Scientist: The target is a bacterial MIP18 family-like domain-containing protein: MLTEQLIFTALKHVIDPEIGINIVDLGLVYDVKLLDGGDVSIKMTMTTAGCPLHESIARGAEDAVRQLEGVSGVKVDLVWDPPWTPDRISDWAKKQLGWK

The starting nanobody is: QVQLVESGGGLVQAGGSLRLSCAASGFTFSPISMGWYRQAPGKQRELVAAIYIKGRIYYADFVEGRFTISRGNAKNTVYLQMNSLSVEDTAVYYCATRSFLEGAPLEYYWGQGTQVTVSS

Computed backbone of the complex, before any changes:
């Protein structure tokens, strides 16, 4: 059965190739909505507005979710408000980056 | 202060090979990744390959197994071996990294670029 938790799990497979960490652990996924009928809406951001890869990462998120059973359509919105900050990075990901 | 210097670009015939080098200096910590980007005229800069601090490697899909990224013996040098080049590979190639110091902005550090031109 399609759930928001399964959608987040799929999004954990989407890697920011400049950083080498998935977009969920980087805190880039702001919102996930699963609508009746299997339409999925995702709001996400990037670590900077000048990222040259934002379209390819957003497409990777769309593709990862579209492959789930029960998904009818996927919309990924890139947003920059609120701005991303390093505080959004998970404890696991901070350790991968060499932070305390 | 971080400095990145690319070398090894030039003119090569289709099917040929080039080896790009990037020498980095001025780091107080190892960067999270060092990588190669390229930009053709009128196009957006795109990531070609990256090598992460723990040794994992990324290649863009268009590389199709033709390029190999590696570190030199010292961790401050990165290479890109480019084989089976085609006209679509013509671009300025940039070495880049990002500072991931705790509490610091995630800033890009770019080299000045090296031109790669592939003739048919």
């Amino acid at each position: 059965m399609l759930t928001e938790q399964l959608i987040f799990t799929a999004l954990k497979h989407v890697i920011d190739p400049e950083i080498g960490i998935n977009i969920v652990d980087l805190g880039l996924v702001y919102d996930v909505k699963l609508l009746d009928g299997g339409d999925v809406s995702i709001k996400m951001t990037m670590t900077t507005a000048g990222c040259p890869l934002h379209e390819s990462i957003a497409r990777g998120a769309e593709d990862a979710v579209r492959q789930l059973e029960g998904v009818s359509g996927v919309k990924v919105d890139l947003v920059w408000d609120p701005p991303w900050t390093p505080d959004r990075i998970s404890d696991w990901a901070k350790k991968q980056l060499g932070w305390k | 202060q971080v400095q990145l210097v690319e070398s090894g670009g030039g003119l090569v015939q289709a099917g040929g090979s080039l080896r790009l080098s990037c020498a980095a200096s001025g780091f107080t910590f190892s960067p999270i990744s060092m990588g190669w980007y390229r930009q053709a005229p009128g196009k957006q800069r795109e990531l070609v390959a990256a090598i992460y601090i723990k040794g994992r490697i990324y290649y863009a899909d268009f590389v199709e197994g033709r390029f190999t990224i590696s570190r030199g013996n010292a961790k401050n040098t990165v290479y890109l071996q480019m084989n089976s080049l085609s006209v679509e590979d013509t671009a300025v190639y940039y070495c880049a990294t990002r500072s991931f110091l705790e509490g610091a902005p995630l800033e890009y550090y770019w080299g000045q670029g090296t031109q790669v031109t592939v003739s048919s």

All structures and binding effects here are computed, with nothing measured.

Numbering each chain sequentially, what do A50M and Y52S do in the binder's CDR2?

Colleague: Together they are predicted to be harmless, with no real gain, so the parent stays. Y52 hydrogen-bonds to the backbone of target P17 and rests against P17, I19 and G20, whereas serine only grazes that loop. M50 packs against target P17 and E18, perhaps compensating for the lost ring.

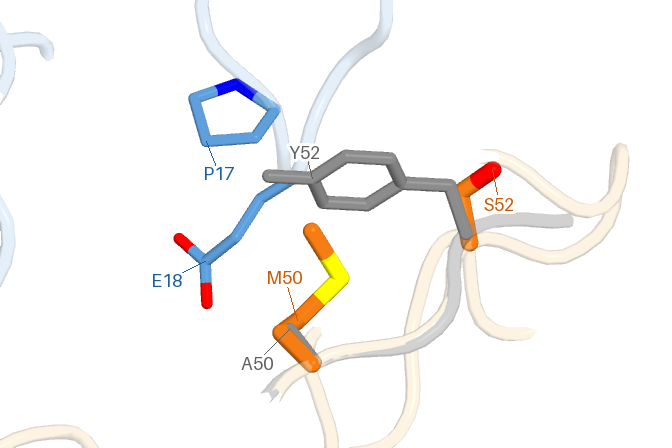
Y52S and A50M beside target P17 and E18, with old side chains gray, new ones orange and target residues blue. Here and below, any dashes link polar atoms that lie close in one sampled model; the description keeps to bonds found in a majority of the models.

Scientist: What about Y58M with F100D?

Colleague: That mutant is predicted to be harmful, and cannot be placed reliably. In the parent, Y58 lies against target P17, while F100 in CDR3 contacts target I19 and L97. Aspartate probably suits those hydrophobic neighbors poorly, but either substitution could be responsible.

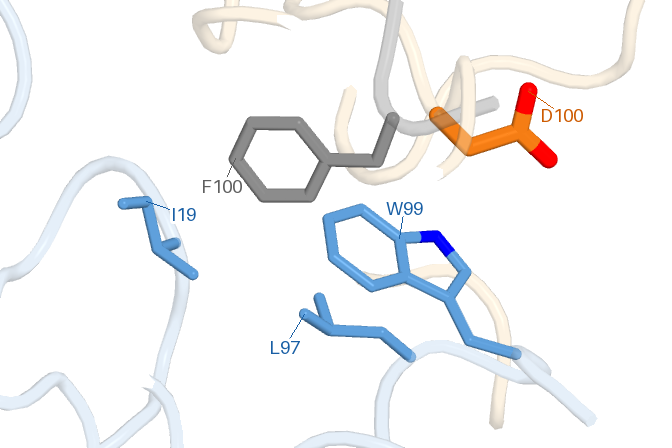
F100D with target I19, L97 and W99.

Scientist: And Y52R with A104G?

Colleague: The pair is predicted to be helpful, and becomes the parent. R52 keeps the hydrogen bond to target P17 and now lies along E18, whose negative charge may suit arginine. G104 in CDR3 just brushes target P86, and binder I53 gains contacts with target I21 and Q96. Neither substitution can take sole credit.

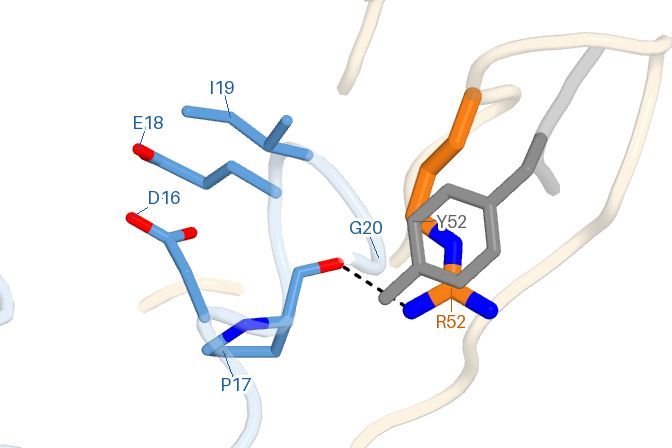
Y52R beside the target loop from D16 to G20.

Scientist: How does S33D with Y108A fare?

Colleague: It is predicted to be very harmful, with no dependable pose. In the parent's CDR3, Y108 hydrogen-bonds to target E18 and packs against T48, C51 and P52, which alanine is too small to reproduce. S33D in CDR1 may also bring repulsive negative charge near target E18.

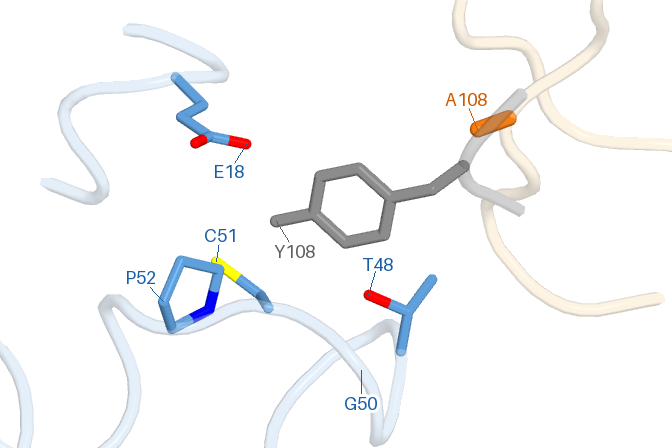
Y108A with target E18, T48, G50, C51 and P52.

Scientist: What happens with R98N and G104P in CDR3?

Colleague: They are predicted to be severely harmful, leaving the binder's placement uncertain. The parent's R98 forms a salt bridge with target E18 and a hydrogen bond to T47. Short, neutral asparagine cannot make that bridge, although proline could also hurt by restricting the loop.

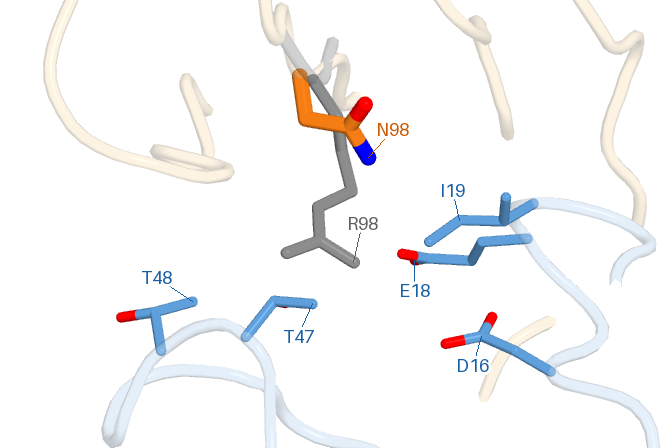
R98N among target D16, E18, I19, T47 and T48.

Scientist: And S33T alone?

Colleague: This one is predicted to be neutral, and is not kept. Where serine scarcely reaches target E18, threonine packs against it and hydrogen-bonds to its backbone. That gain may be offset as binder I53 leaves target I21 and binder K54 loses its hydrogen bond to target Q96.

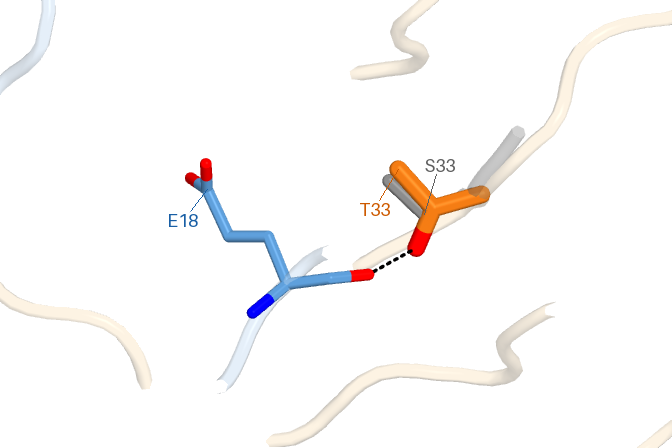
S33T next to target E18.

Scientist: What does Y58T do in CDR2?

Colleague: It is predicted to be very harmful, and no convincing pose emerges. The parent's tyrosine sits against target P17. Aromatic faces often stack well on proline rings, and threonine probably offers too little surface to replace one.

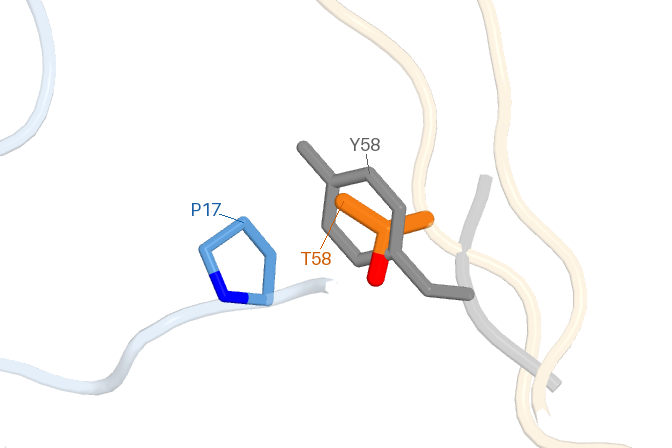
Y58T next to target P17.

Scientist: How about Y58M by itself?

Colleague: Methionine is also predicted to be strongly harmful, again without a reliable placement. A long, flexible hydrophobic side chain apparently cannot stand in for the ring against target P17.

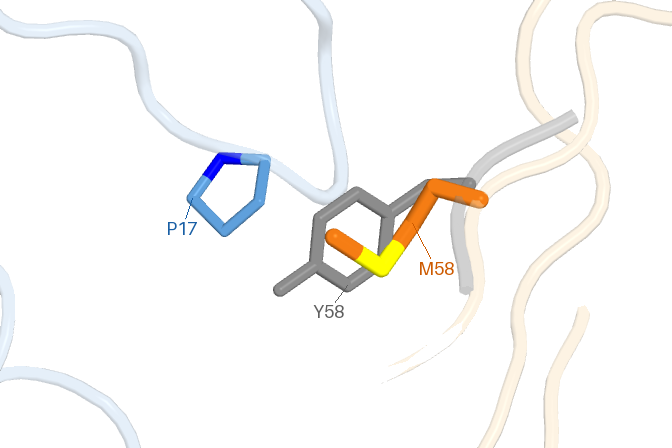
Y58M beside target P17.

Scientist: What does R52N do to this parent?

Colleague: It is predicted to be harmless but no improvement, so arginine stays. Asparagine trades the backbone hydrogen bond at target P17 for one at I19 and gives up arginine's packing. New contacts, including binder R56 against target G20 and binder L106 against target W84, may make up the difference.

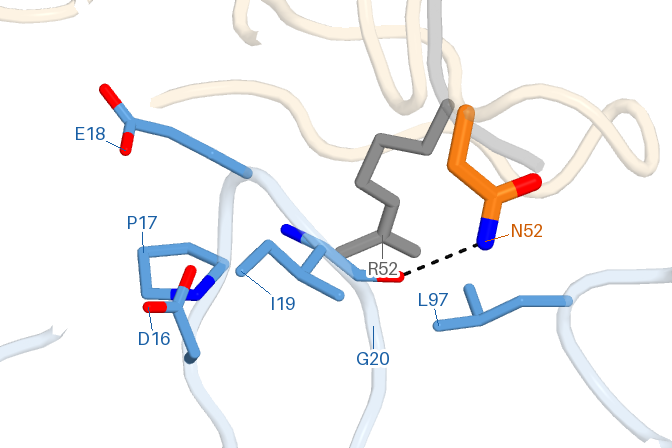
R52N with target D16 through G20 and L97.

Scientist: And Y58I?

Colleague: Isoleucine is predicted to be harmful. It still contacts target P17, but binder L47 no longer does, and binder I32 and I53 also lose contacts. Binder R98 gains a salt bridge to target D16 without rescuing the mutant. With threonine and methionine, this suggests that tyrosine's shape matters beyond simply touching the proline.

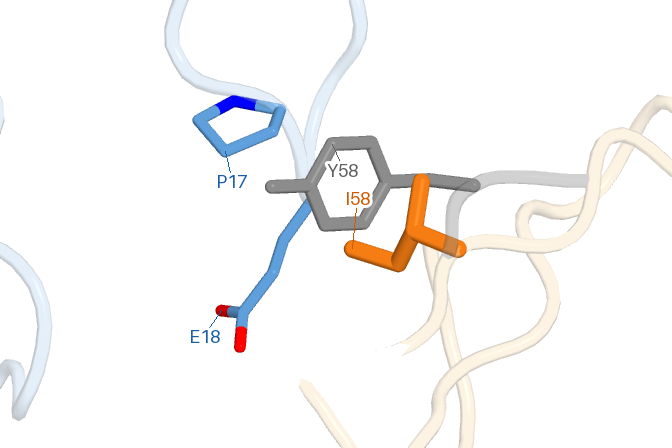
Y58I with target P17 and E18.

Scientist: What if R52N and Y58M are combined?

Colleague: The combination is predicted to be very harmful, with no trustworthy pose. Both of the parent's residues engage target P17, one through its backbone and one by packing. Since Y58M alone does similar damage and R52N alone is neutral here, methionine is the likely cause.

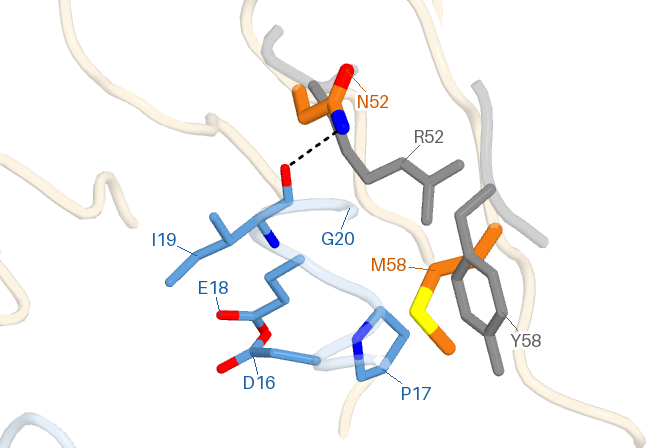
R52N and Y58M beside target D16 through G20.

Scientist: What about S33Y in CDR1?

Colleague: Tyrosine is predicted to be helpful, and is carried forward. It packs against target E18, which serine only skims. Meanwhile binder I32 loses target I19 and L97, and binder Y37 stops packing against target E18. Threonine also reaches that glutamate without benefit, so the broader aromatic surface may be what counts.

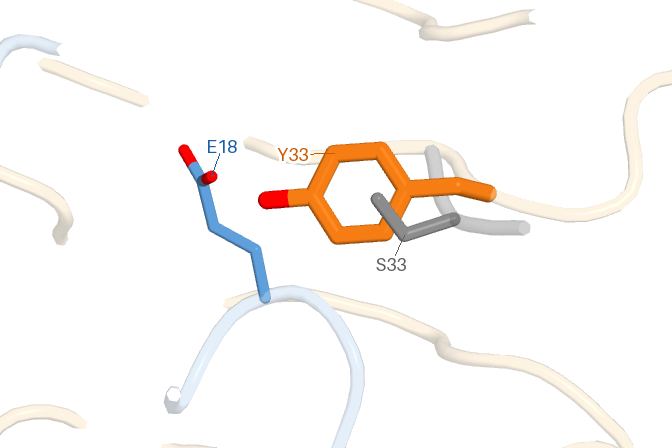
S33Y beside target E18.

Scientist: With Y33 in place, how does R52N fare?

Colleague: Now it is predicted to be harmful. The hydrogen bond again moves from target P17 to I19, and packing against E18 disappears. This time the binder's framework also loses the Q44 hydrogen bond to target E55 and the W110 contact with target P52, which may explain the different outcome.

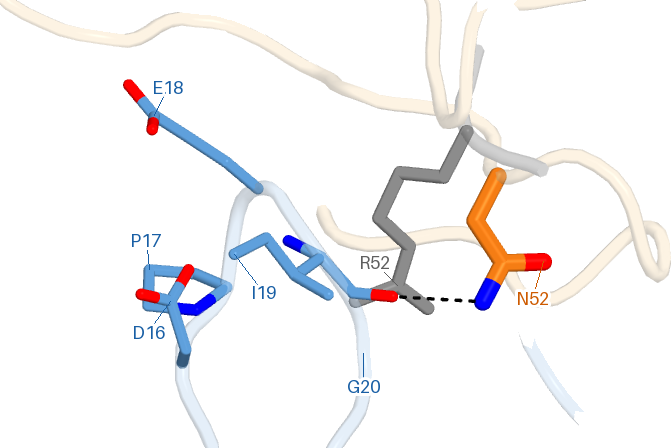
R52N against the target loop from D16 to G20.

Scientist: And R52N together with K54G?

Colleague: This mutant is predicted to be harmful too. N52 only grazes target P17 through G20, without arginine's hydrogen bond, and glycine drops lysine's faint contacts with target K95 and Q96. R52N alone already hurts this parent, so glycine's share is unclear.

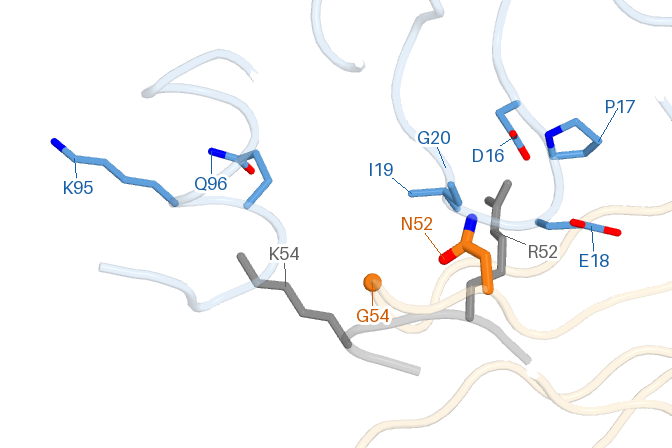
R52N and K54G with target D16 through G20, K95 and Q96.

Scientist: What does G103E do in CDR3?

Colleague: It is predicted to be helpful, and joins the parent. Both glycine and glutamate merely brush target P86, while packing against target W99 passes from binder F100 to binder E102. The loop may settle differently, but the contacts do not clearly explain the gain.

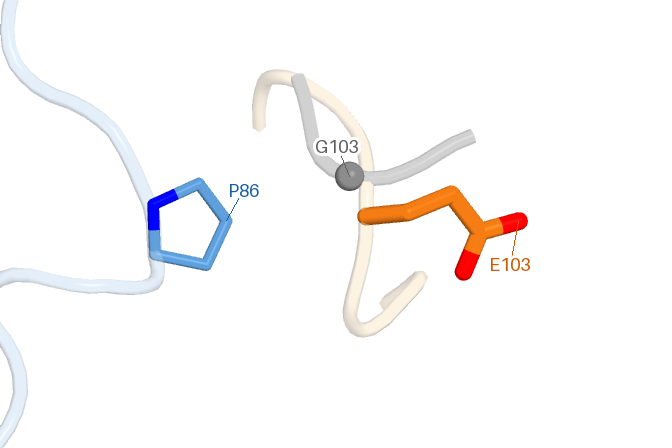
G103E near target P86.

Scientist: And R52N on the parent carrying E103?

Colleague: Here it is predicted to be very harmful. Arginine's hydrogen bond to target P17 and its packing against E18 and G20 give way to a light touch on G20. Binder Q44 again loses its bond to target E55, and new contacts from binder I32 and F100 do not compensate. A substitution tolerated in one parent can thus be costly in another.

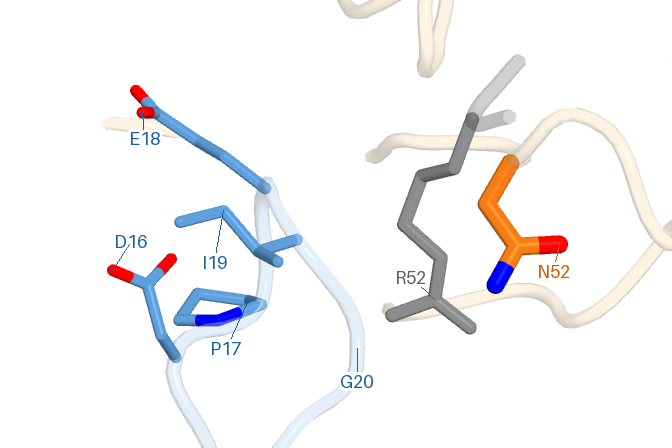
R52N alongside target D16 through G20.

Scientist: Which design comes out best overall?

Colleague: The one carrying S33Y, Y52R, G103E and A104G. It is predicted to be far better than the start, with moderate confidence in its modelled interface.

Its sequence is: QVQLVESGGGLVQAGGSLRLSCAASGFTFSPIYMGWYRQAPGKQRELVAAIRIKGRIYYADFVEGRFTISRGNAKNTVYLQMNSLSVEDTAVYYCATRSFLEEGPLEYYWGQGTQVTVSS

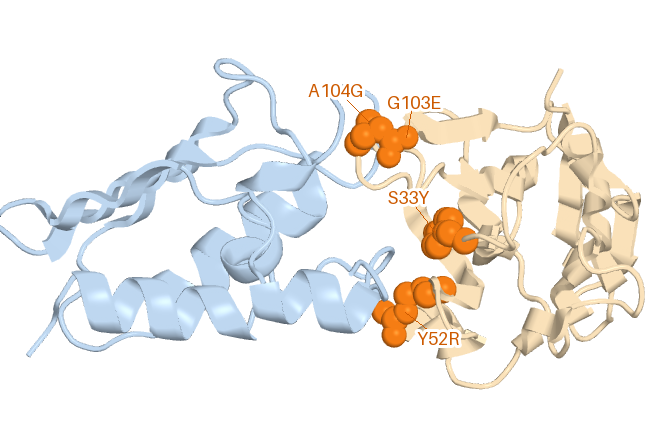
The whole final complex, with the target pale blue, the binder pale orange and side chains that differ from the start as orange spheres.

Scientist: What does this target want from a binder, then?

Colleague: The predictions favor surrounding the target loop from P17 to G20, especially E18. That glutamate takes a salt bridge from binder R98, hydrogen bonds from binder Y37 and Y108, and packing from binder Y33 and R52. Target P17 favors tyrosine at binder position 58, with R52 bonding to its backbone. Around this center, the binder's hydrophobic F100 meets target I19, and its Y108 and W110 cover target P52. Glutamate is favored at binder position 103, for unclear reasons.

The predictions argue against threonine, methionine or isoleucine at binder position 58, and against asparagine at 52 once Y33 is present. They also favor keeping the binder's R98, F100 and Y108 and avoiding aspartate at 33 or proline at 104, though that evidence comes only from paired substitutions.